The target is a DUF4412 domain-containing protein from Mucilaginibacter.

Target sequence: MKHLFNLLMLLTATLACQAQKFKPALHLTKGNTYDMITSTSSAIQQTMNGQVNNINIAINGTTSFKVLNADDSLYYMEVNYKSLGMKMQMAGSNANFDSNKSDSTDIMSSILKGLVNKPFTAIITKSGKIKSVENAEKMISSVLDGFPQIQGAQKEQVKTQFLKSFGSEAIKTSLEMSTAVFPEKAVAKNEKWTIVNNIETTMTAKVSTVYQLTDVSPTSYIIHGDGAIVTDNATGYKQISGMPMQYNMKGTSTADIKADKVTGWITEAKIKQQISGTVNIKDNPQVPGGASFPMTVTNETITTDK

Starting minibinder: MALALAMFVIQNKQMKAAEKIVDKKLKKVVKGLKDGKKDDKKKLKKLKKEYKEFKKRPENMFNLFR

The predicted pose of the binder on its target:
Amino acid sequence: MKHLFNLLMLLTATLACQAQKFKPALHLTKGNTYDMITSTSSAIQQTMNGQVNNINIAINGTTSFKVLNADDSLYYMEVNYKSLGMKMQMAGSNANFDSNKSDSTDIMSSILKGLVNKPFTAIITKSGKIKSVENAEKMISSVLDGFPQIQGAQKEQVKTQFLKSFGSEAIKTSLEMSTAVFPEKAVAKNEKWTIVNNIETTMTAKVSTVYQLTDVSPTSYIIHGDGAIVTDNATGYKQISGMPMQYNMKGTSTADIKADKVTGWITEAKIKQQISGTVNIKDNPQVPGGASFPMTVTNETITTDK
Amino acid sequence: MALALAMFVIQNKQMKAAEKIVDKKLKKVVKGLKDGKKDDKKKLKKLKKEYKEFKKRPENMFNLFR
Repeated sequence: MKHLFNLLMLLTATLACQAQKFKPALHLTKGNTYDMITSTSSAIQQTMNGQVNNINIAINGTTSFKVLNADDSLYYMEVNYKSLGMKMQMAGSNANFDSNKSDSTDIMSSILKGLVNKPFTAIITKSGKIKSVENAEKMISSVLDGFPQIQGAQKEQVKTQFLKSFGSEAIKTSLEMSTAVFPEKAVAKNEKWTIVNNIETTMTAKVSTVYQLTDVSPTSYIIHGDGAIVTDNATGYKQISGMPMQYNMKGTSTADIKADKVTGWITEAKIKQQISGTVNIKDNPQVPGGASFPMTVTNETITTDK
Repeated sequence: MALALAMFVIQNKQMKAAEKIVDKKLKKVVKGLKDGKKDDKKKLKKLKKEYKEFKKRPENMFNLFR
């Protein structure tokens, strides 16, 4: 009796010394809509023929995610870009573009208008990975319908290039960078996990982020991430609007994320990126001798749910 | 979507930068031809036509901004 009691006390003490585990994940409700309100600033510096060009881009928008259905592992979500705006500053000039503008001569606002209020389907895991993006064809067709001067075979070639920029793979990449932040296994406070995001758009890259559960409040999981960004530039040039281009870029990112403890929905996030390298054009008949442009990009994205 | 839009804008600027390189090379050829012979006007007209066709190539989605 006395030795059994001492053994039980030792086993209890051993269990009490184990770190508490948490599993941040999505716990969304069918029929509910969850908002992602995003503000991105990009500071781009490009050097061309010894001349430095600075471009500042601010992009804001609201994206809604409506849970159409859920099973044991997946959410089937209707995703809608509800609004998109862009401000651009360069060489002492400013331009404002808005998806709500009714000005067909404003090319960029017309593109933004074609992208909004064209819902598509995203199939999302409980950890926030995007399994697929479906039904995005209406959005791309709507953008091109804003440019009736493009017809026939030319329209099909332009459509192919727009799909590389705004198609299902580009959408998946963009959403996954924002949503795929949770561990596959339960983690203790300060425990780390790694997520690799593959970018396959007009450029091929990997973002490898080491996330850490830095705190757990009564209402929130607090997650920090440190990432590395690298392009896949092994011998490959991609055709971008008929130009053989290569991005040889590398960089870092940080992420500071607050997720609701009950739903897993991100209530607040700040993502910072610093990227540098070269943009290369292969020697070709249209650009004899090719070209190379040094480039730096500094990004900051702020996300809220309200 | 913000990264996609930013990349779209940046790529438009990179395409315009490539066109400026071609323009600069064409201007050097024009200057050399003006210092030369009468047959050089024919060559200049041909080079200008070839460059206009290059700019209008059907796969160039950035033609929307021209």

All structures here are computed, so every effect on binding is a prediction rather than a measurement.

Step 1. What does F8->L do, given that binder F8 rests against target M108, I111 and F166?

Result: The variant ranks lower than the parent, the best design so far, and has no reliable modelled placement. Leucine is hydrophobic too, but probably fills this patch less well than an aromatic ring.

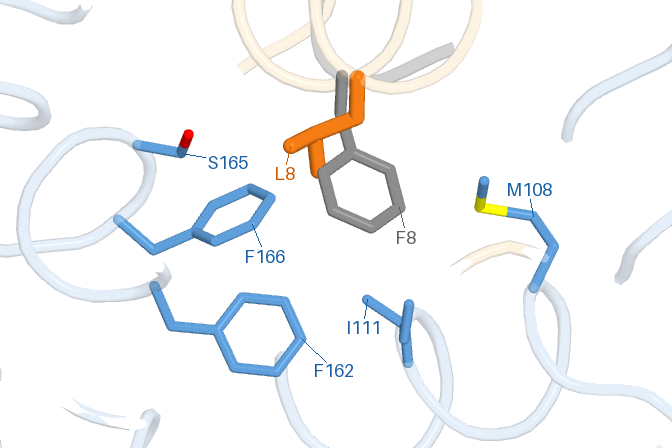
F8->L is shown with the old side chain gray, the new one orange and target residues, including M108, I111 and F166, blue. Throughout, dashed lines are the polar contacts of just the one model drawn; a bond that most other predictions lack is treated as absent in the text.

Step 2. How does A4->Q/K13->P/K25->Q fare? Binder A4 touches target F166, K13 lies against target I55 and M90, and K25 hydrogen-bonds to the target's P288 backbone.

Result: It comes out behind in the prediction, with its contacts uncertain. Proline inside the first helix is a plausible cause, since it interrupts backbone hydrogen bonding, but no mutation is isolated.

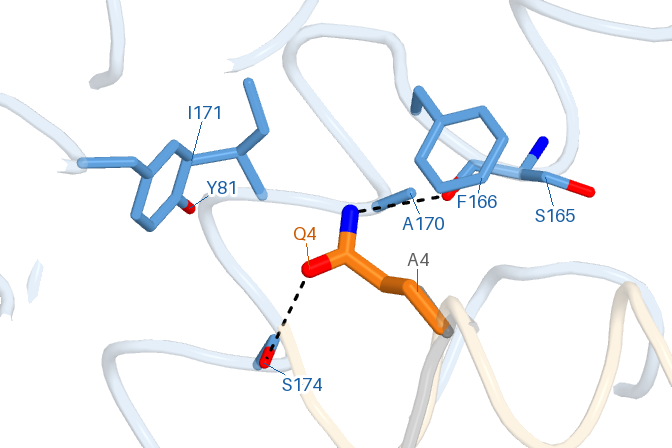
A4->Q appears near target F166, A170 and S174.

Step 3. What about L3->H/A18->S/F62->Y? Binder L3 has no consistent partner, A18 grazes target M243, I281, V287 and F293, and F62 meets target S241.

Result: This combination ranks lower and yields no dependable complex. Serine may suit A18's nonpolar surroundings poorly, though either other mutation could be responsible.

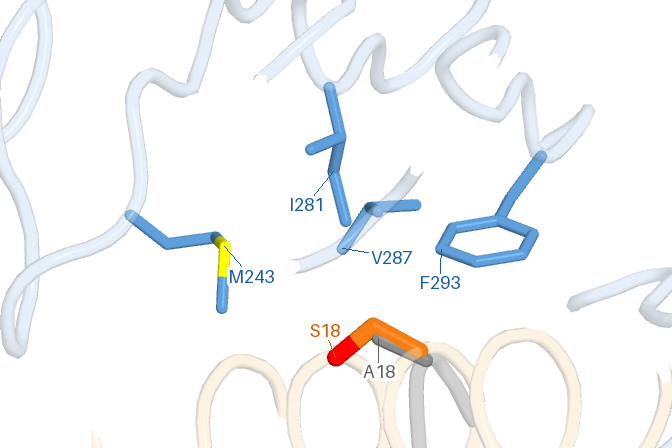
A18->S is drawn among target M243, I281, V287 and F293.

Step 4. What follows from F8->D/A17->I/E59->D? Binder F8 occupies its hydrophobic patch, A17 touches target M48 and F293, and E59 touches target S241 and G242.

Result: The variant falls behind in the prediction, and its placement is unclear. Burying aspartate's charge at position 8 would be costly, which fits step 1 without singling out that mutation.

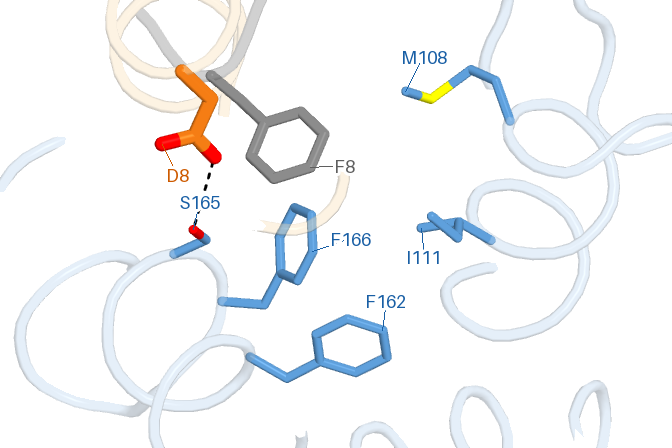
F8->D is shown with target M108, I111 and F166.

Step 5. What does E59->D do alone, shortening the second-helix side chain beside target S241 and G242?

Result: It ranks about level, so the parent stays. D59 still touches target S241, while binder M61 trades target Q161 and F162 for I150 and Q154. Step 4's loss therefore more likely involves its other mutations.

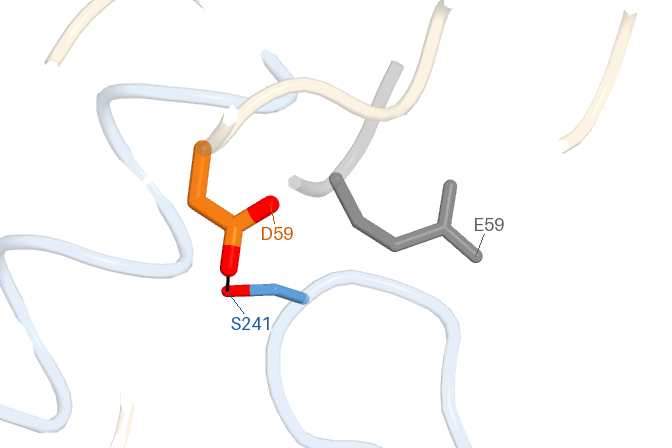
E59->D appears beside target S241, with the old binder superimposed on the new pose.

Step 6. Binder R57 hydrogen-bonds to the backbone of target S241. How does R57->V compare?

Result: It ranks lower, with no trustworthy bound arrangement. Valine is short, nonpolar and a poor helix former, so it probably cannot replace a long polar side chain here.

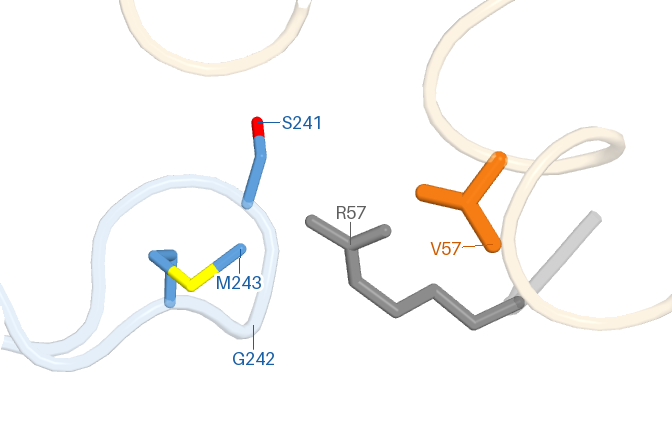
R57->V is overlaid on the parent's pose near target S241, G242 and M243.

Step 7. Binder E50, in the second helix, makes no lasting contact with the target. What happens with E50->N?

Result: It comes out far ahead in the prediction and becomes the parent. N50 rests on target P285 and hydrogen-bonds to its backbone; binder L47 gains target P288, and binder M15 gains target S241 and M245. Unlike glutamate, asparagine can donate a hydrogen bond to a carbonyl, which may anchor this target loop.

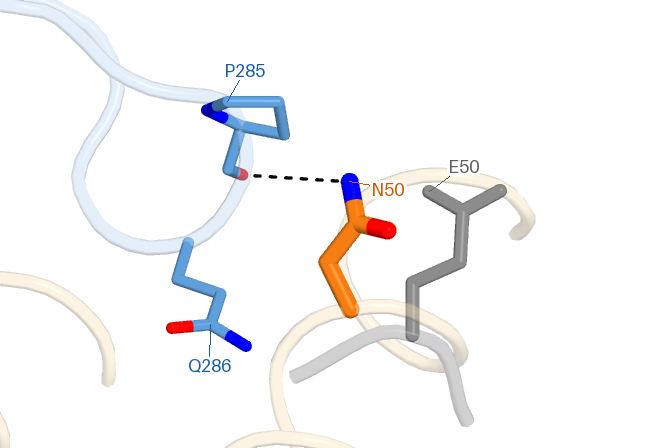
E50->N appears by target P285 and Q286, with the old binder superimposed on the new pose.

Step 8. With N50 in place, how does F8->L fare? Binder F8 still touches target M108, I111 and F166.

Result: It ranks far lower. Of those partners, L8 keeps only F166, and binder P58 and E59 lose target V158 and Q157, respectively. Leucine seems too small to span the patch.

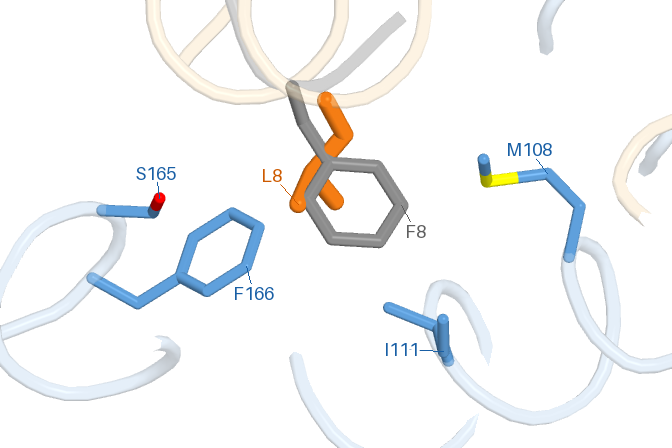
F8->L is drawn with target M108, I111, S165 and F166.

Step 9. What does A2->I/I21->Q/K25->R do? Binder A2 touches target T40 and I59, I21 meets target F293, and K25 bonds to the target's P288 backbone.

Result: It lands far behind in the prediction. Without a reliable model of the complex, contacts cannot tell us which mutation matters.

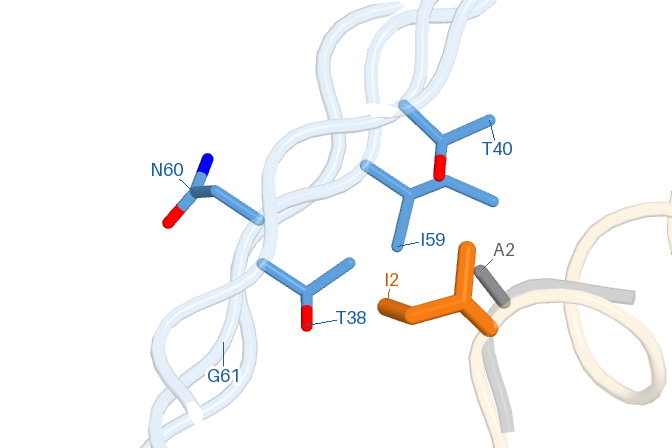
A2->I is shown near target T38, T40 and I59.

Step 10. In this parent, binder A17 sits against target F293. What is the effect of A17->Q?

Result: The ranking is essentially unchanged, and alanine stays. Q17 touches target M48 as well as F293, suggesting room for a longer side chain but little reward for it.

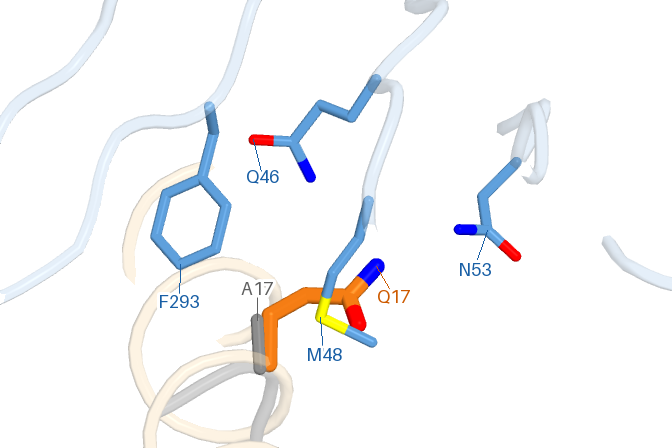
A17->Q appears with target Q46, M48 and F293.

Step 11. How about L5->F/A18->P/K25->R? Binder L5 nestles against target I59, L112 and F166, A18 brushes target I281, V287 and F293, and K25 bonds to target P288.

Result: The variant ranks far lower and cannot be placed with confidence. Proline may distort the helix and phenylalanine may crowd L5's pocket, while K25->R, shared with step 9, is also suspect.

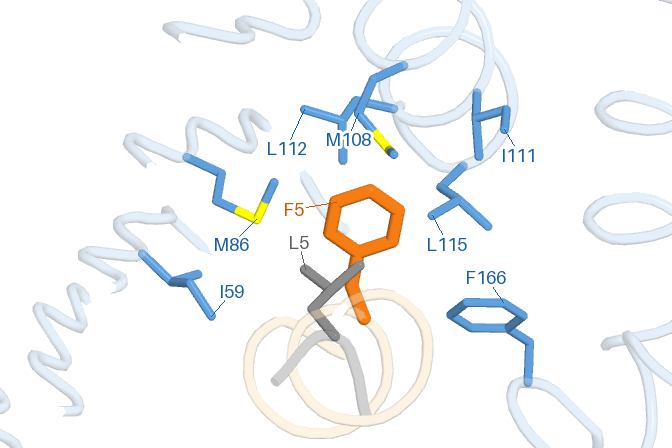
L5->F is drawn among target I59, L112 and F166.

Step 12. What comes of Q14->N/P58->V/F62->W? Binder Q14 now touches target M245, V279 and F293; P58 touches target Q154, Q157 and V158; and F62 lies among target I107, F147, I150, V158 and F162.

Result: It ranks far higher, and all three mutations carry forward. N14 hydrogen-bonds to target Q46 and Y247, V58 has no persistent contact, and W62 settles on target M88 and M90. The shorter amide may fit its polar partners better, and methionines pack well around tryptophan, but the credit belongs to the set.

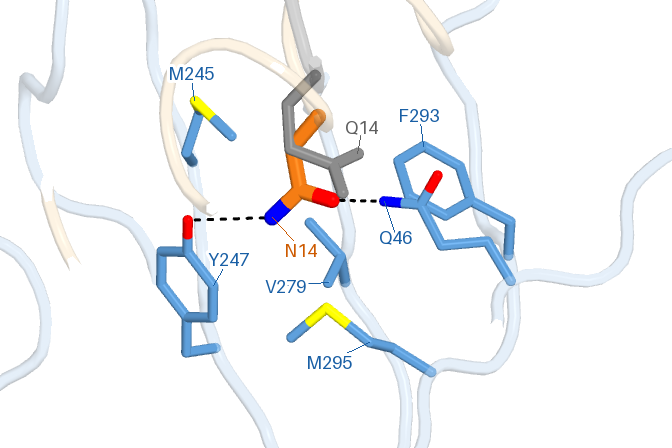
Q14->N is shown with target Q46, Y247, V279 and F293.

Step 13. Binder I21 now lies against target M48, A291 and F293. What does I21->Q do alone?

Result: It comes out about even in the prediction and is not kept. Q21 hydrogen-bonds to the backbone of target G290, perhaps offsetting the lost hydrophobic packing.

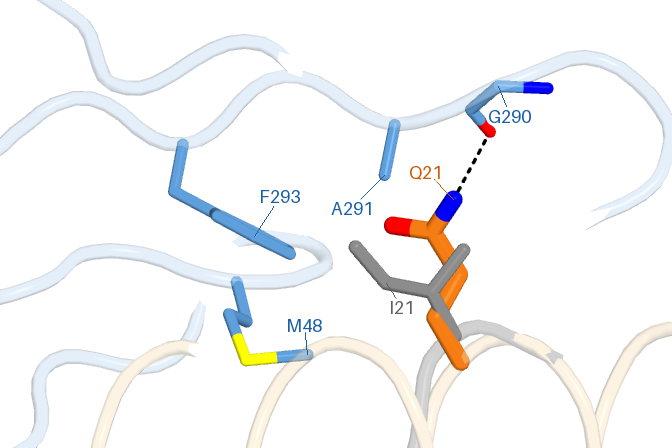
I21->Q appears near target M48, G290, A291 and F293.

Step 14. How does A2->I/A4->E/R57->K compare? Binder A2 touches target I59, A4 touches target F166, and R57 hydrogen-bonds to target Q157, S241 and Q286.

Result: It ranks alongside the parent, which stays. I2 adds target T38, T40 and N60, and E4 bonds to target S174, which binder M1 releases. K57 keeps only target Q157, so gains and losses may cancel.

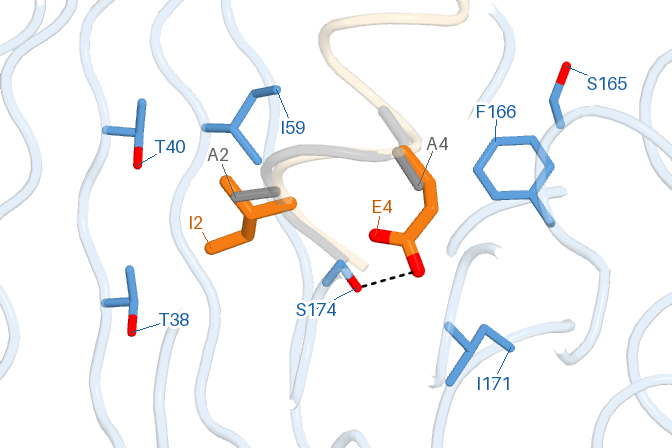
A2->I/A4->E is drawn with target T40, I59, F166 and S174.

Step 15. What happens with M7->Q/F54->L/R57->K? Binder M7 touches target M203, F54 covers target M243, Q286 and V287, and R57 has the bonds just described.

Result: The prediction is roughly a tie, and the parent stands. Q7 hydrogen-bonds to target T201 and the M203 backbone, L54 retains only target Q286, and K57 loses target S241. New polar contacts may compensate for those lost.

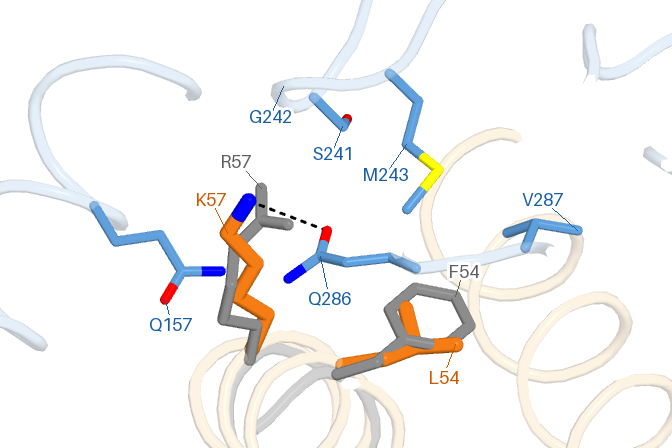
F54->L/R57->K appears with target Q157, S241, M243 and Q286.

Step 16. What does L3->I/L5->V/Q11->S do? Binder L3 touches target S174; L5 meets target I59, L112 and F166; and Q11 lies on target I240 and M245 while hydrogen-bonding to S241 and Y247.

Result: It comes out behind in the prediction. I3 shifts to target M177, V5 loses target L112, and S11 only skims its neighbours. Shorter side chains at 5 and 11 probably fall short of their partners, though neither is tested alone.

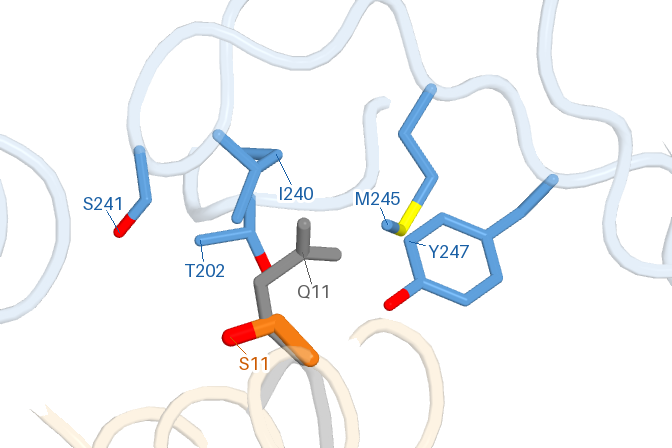
Q11->S is shown with target I240, S241, M245 and Y247.

The best design overall carries Q14->N/E50->N/P58->V/F62->W and ranks far higher than the start, with a confidently predicted interface: MALALAMFVIQNKNMKAAEKIVDKKLKKVVKGLKDGKKDDKKKLKKLKKNYKEFKKRVENMWNLFR

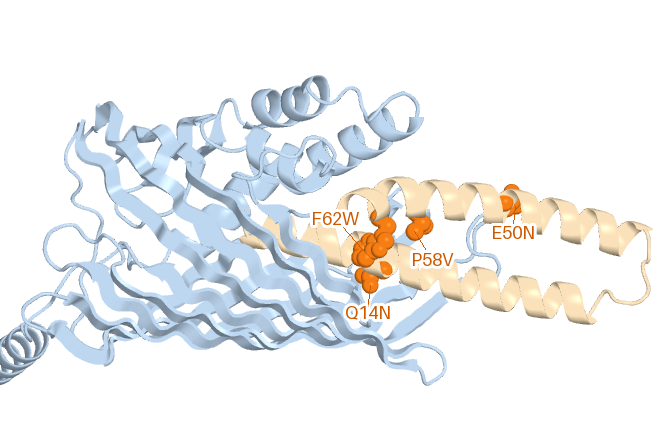
The whole complex shows the target in pale blue, the binder in pale orange and the mutated side chains as orange spheres.

The predictions favor a first helix that lays hydrophobic side chains against the region around target F166. Binder position 8 has the clearest preference, phenylalanine over leucine, and leucine seems to fit position 5. Further along, amides at binder 11 and 14 reach target Y247 and nearby polar groups, while 17 and 21, beside target F293, tolerate glutamine.

In the second helix, the predictions favor asparagine at 50 for the backbone of target P285, and a long basic residue at 57. Tryptophan at 62, against target M88 and M90, is favored together with binder N14 and V58.

They disfavor shrinking binder F8 or placing valine at 57. On weaker evidence, from combined mutations only, they also argue against proline in the first helix, shorter side chains at 5 and 11, and replacing binder K25.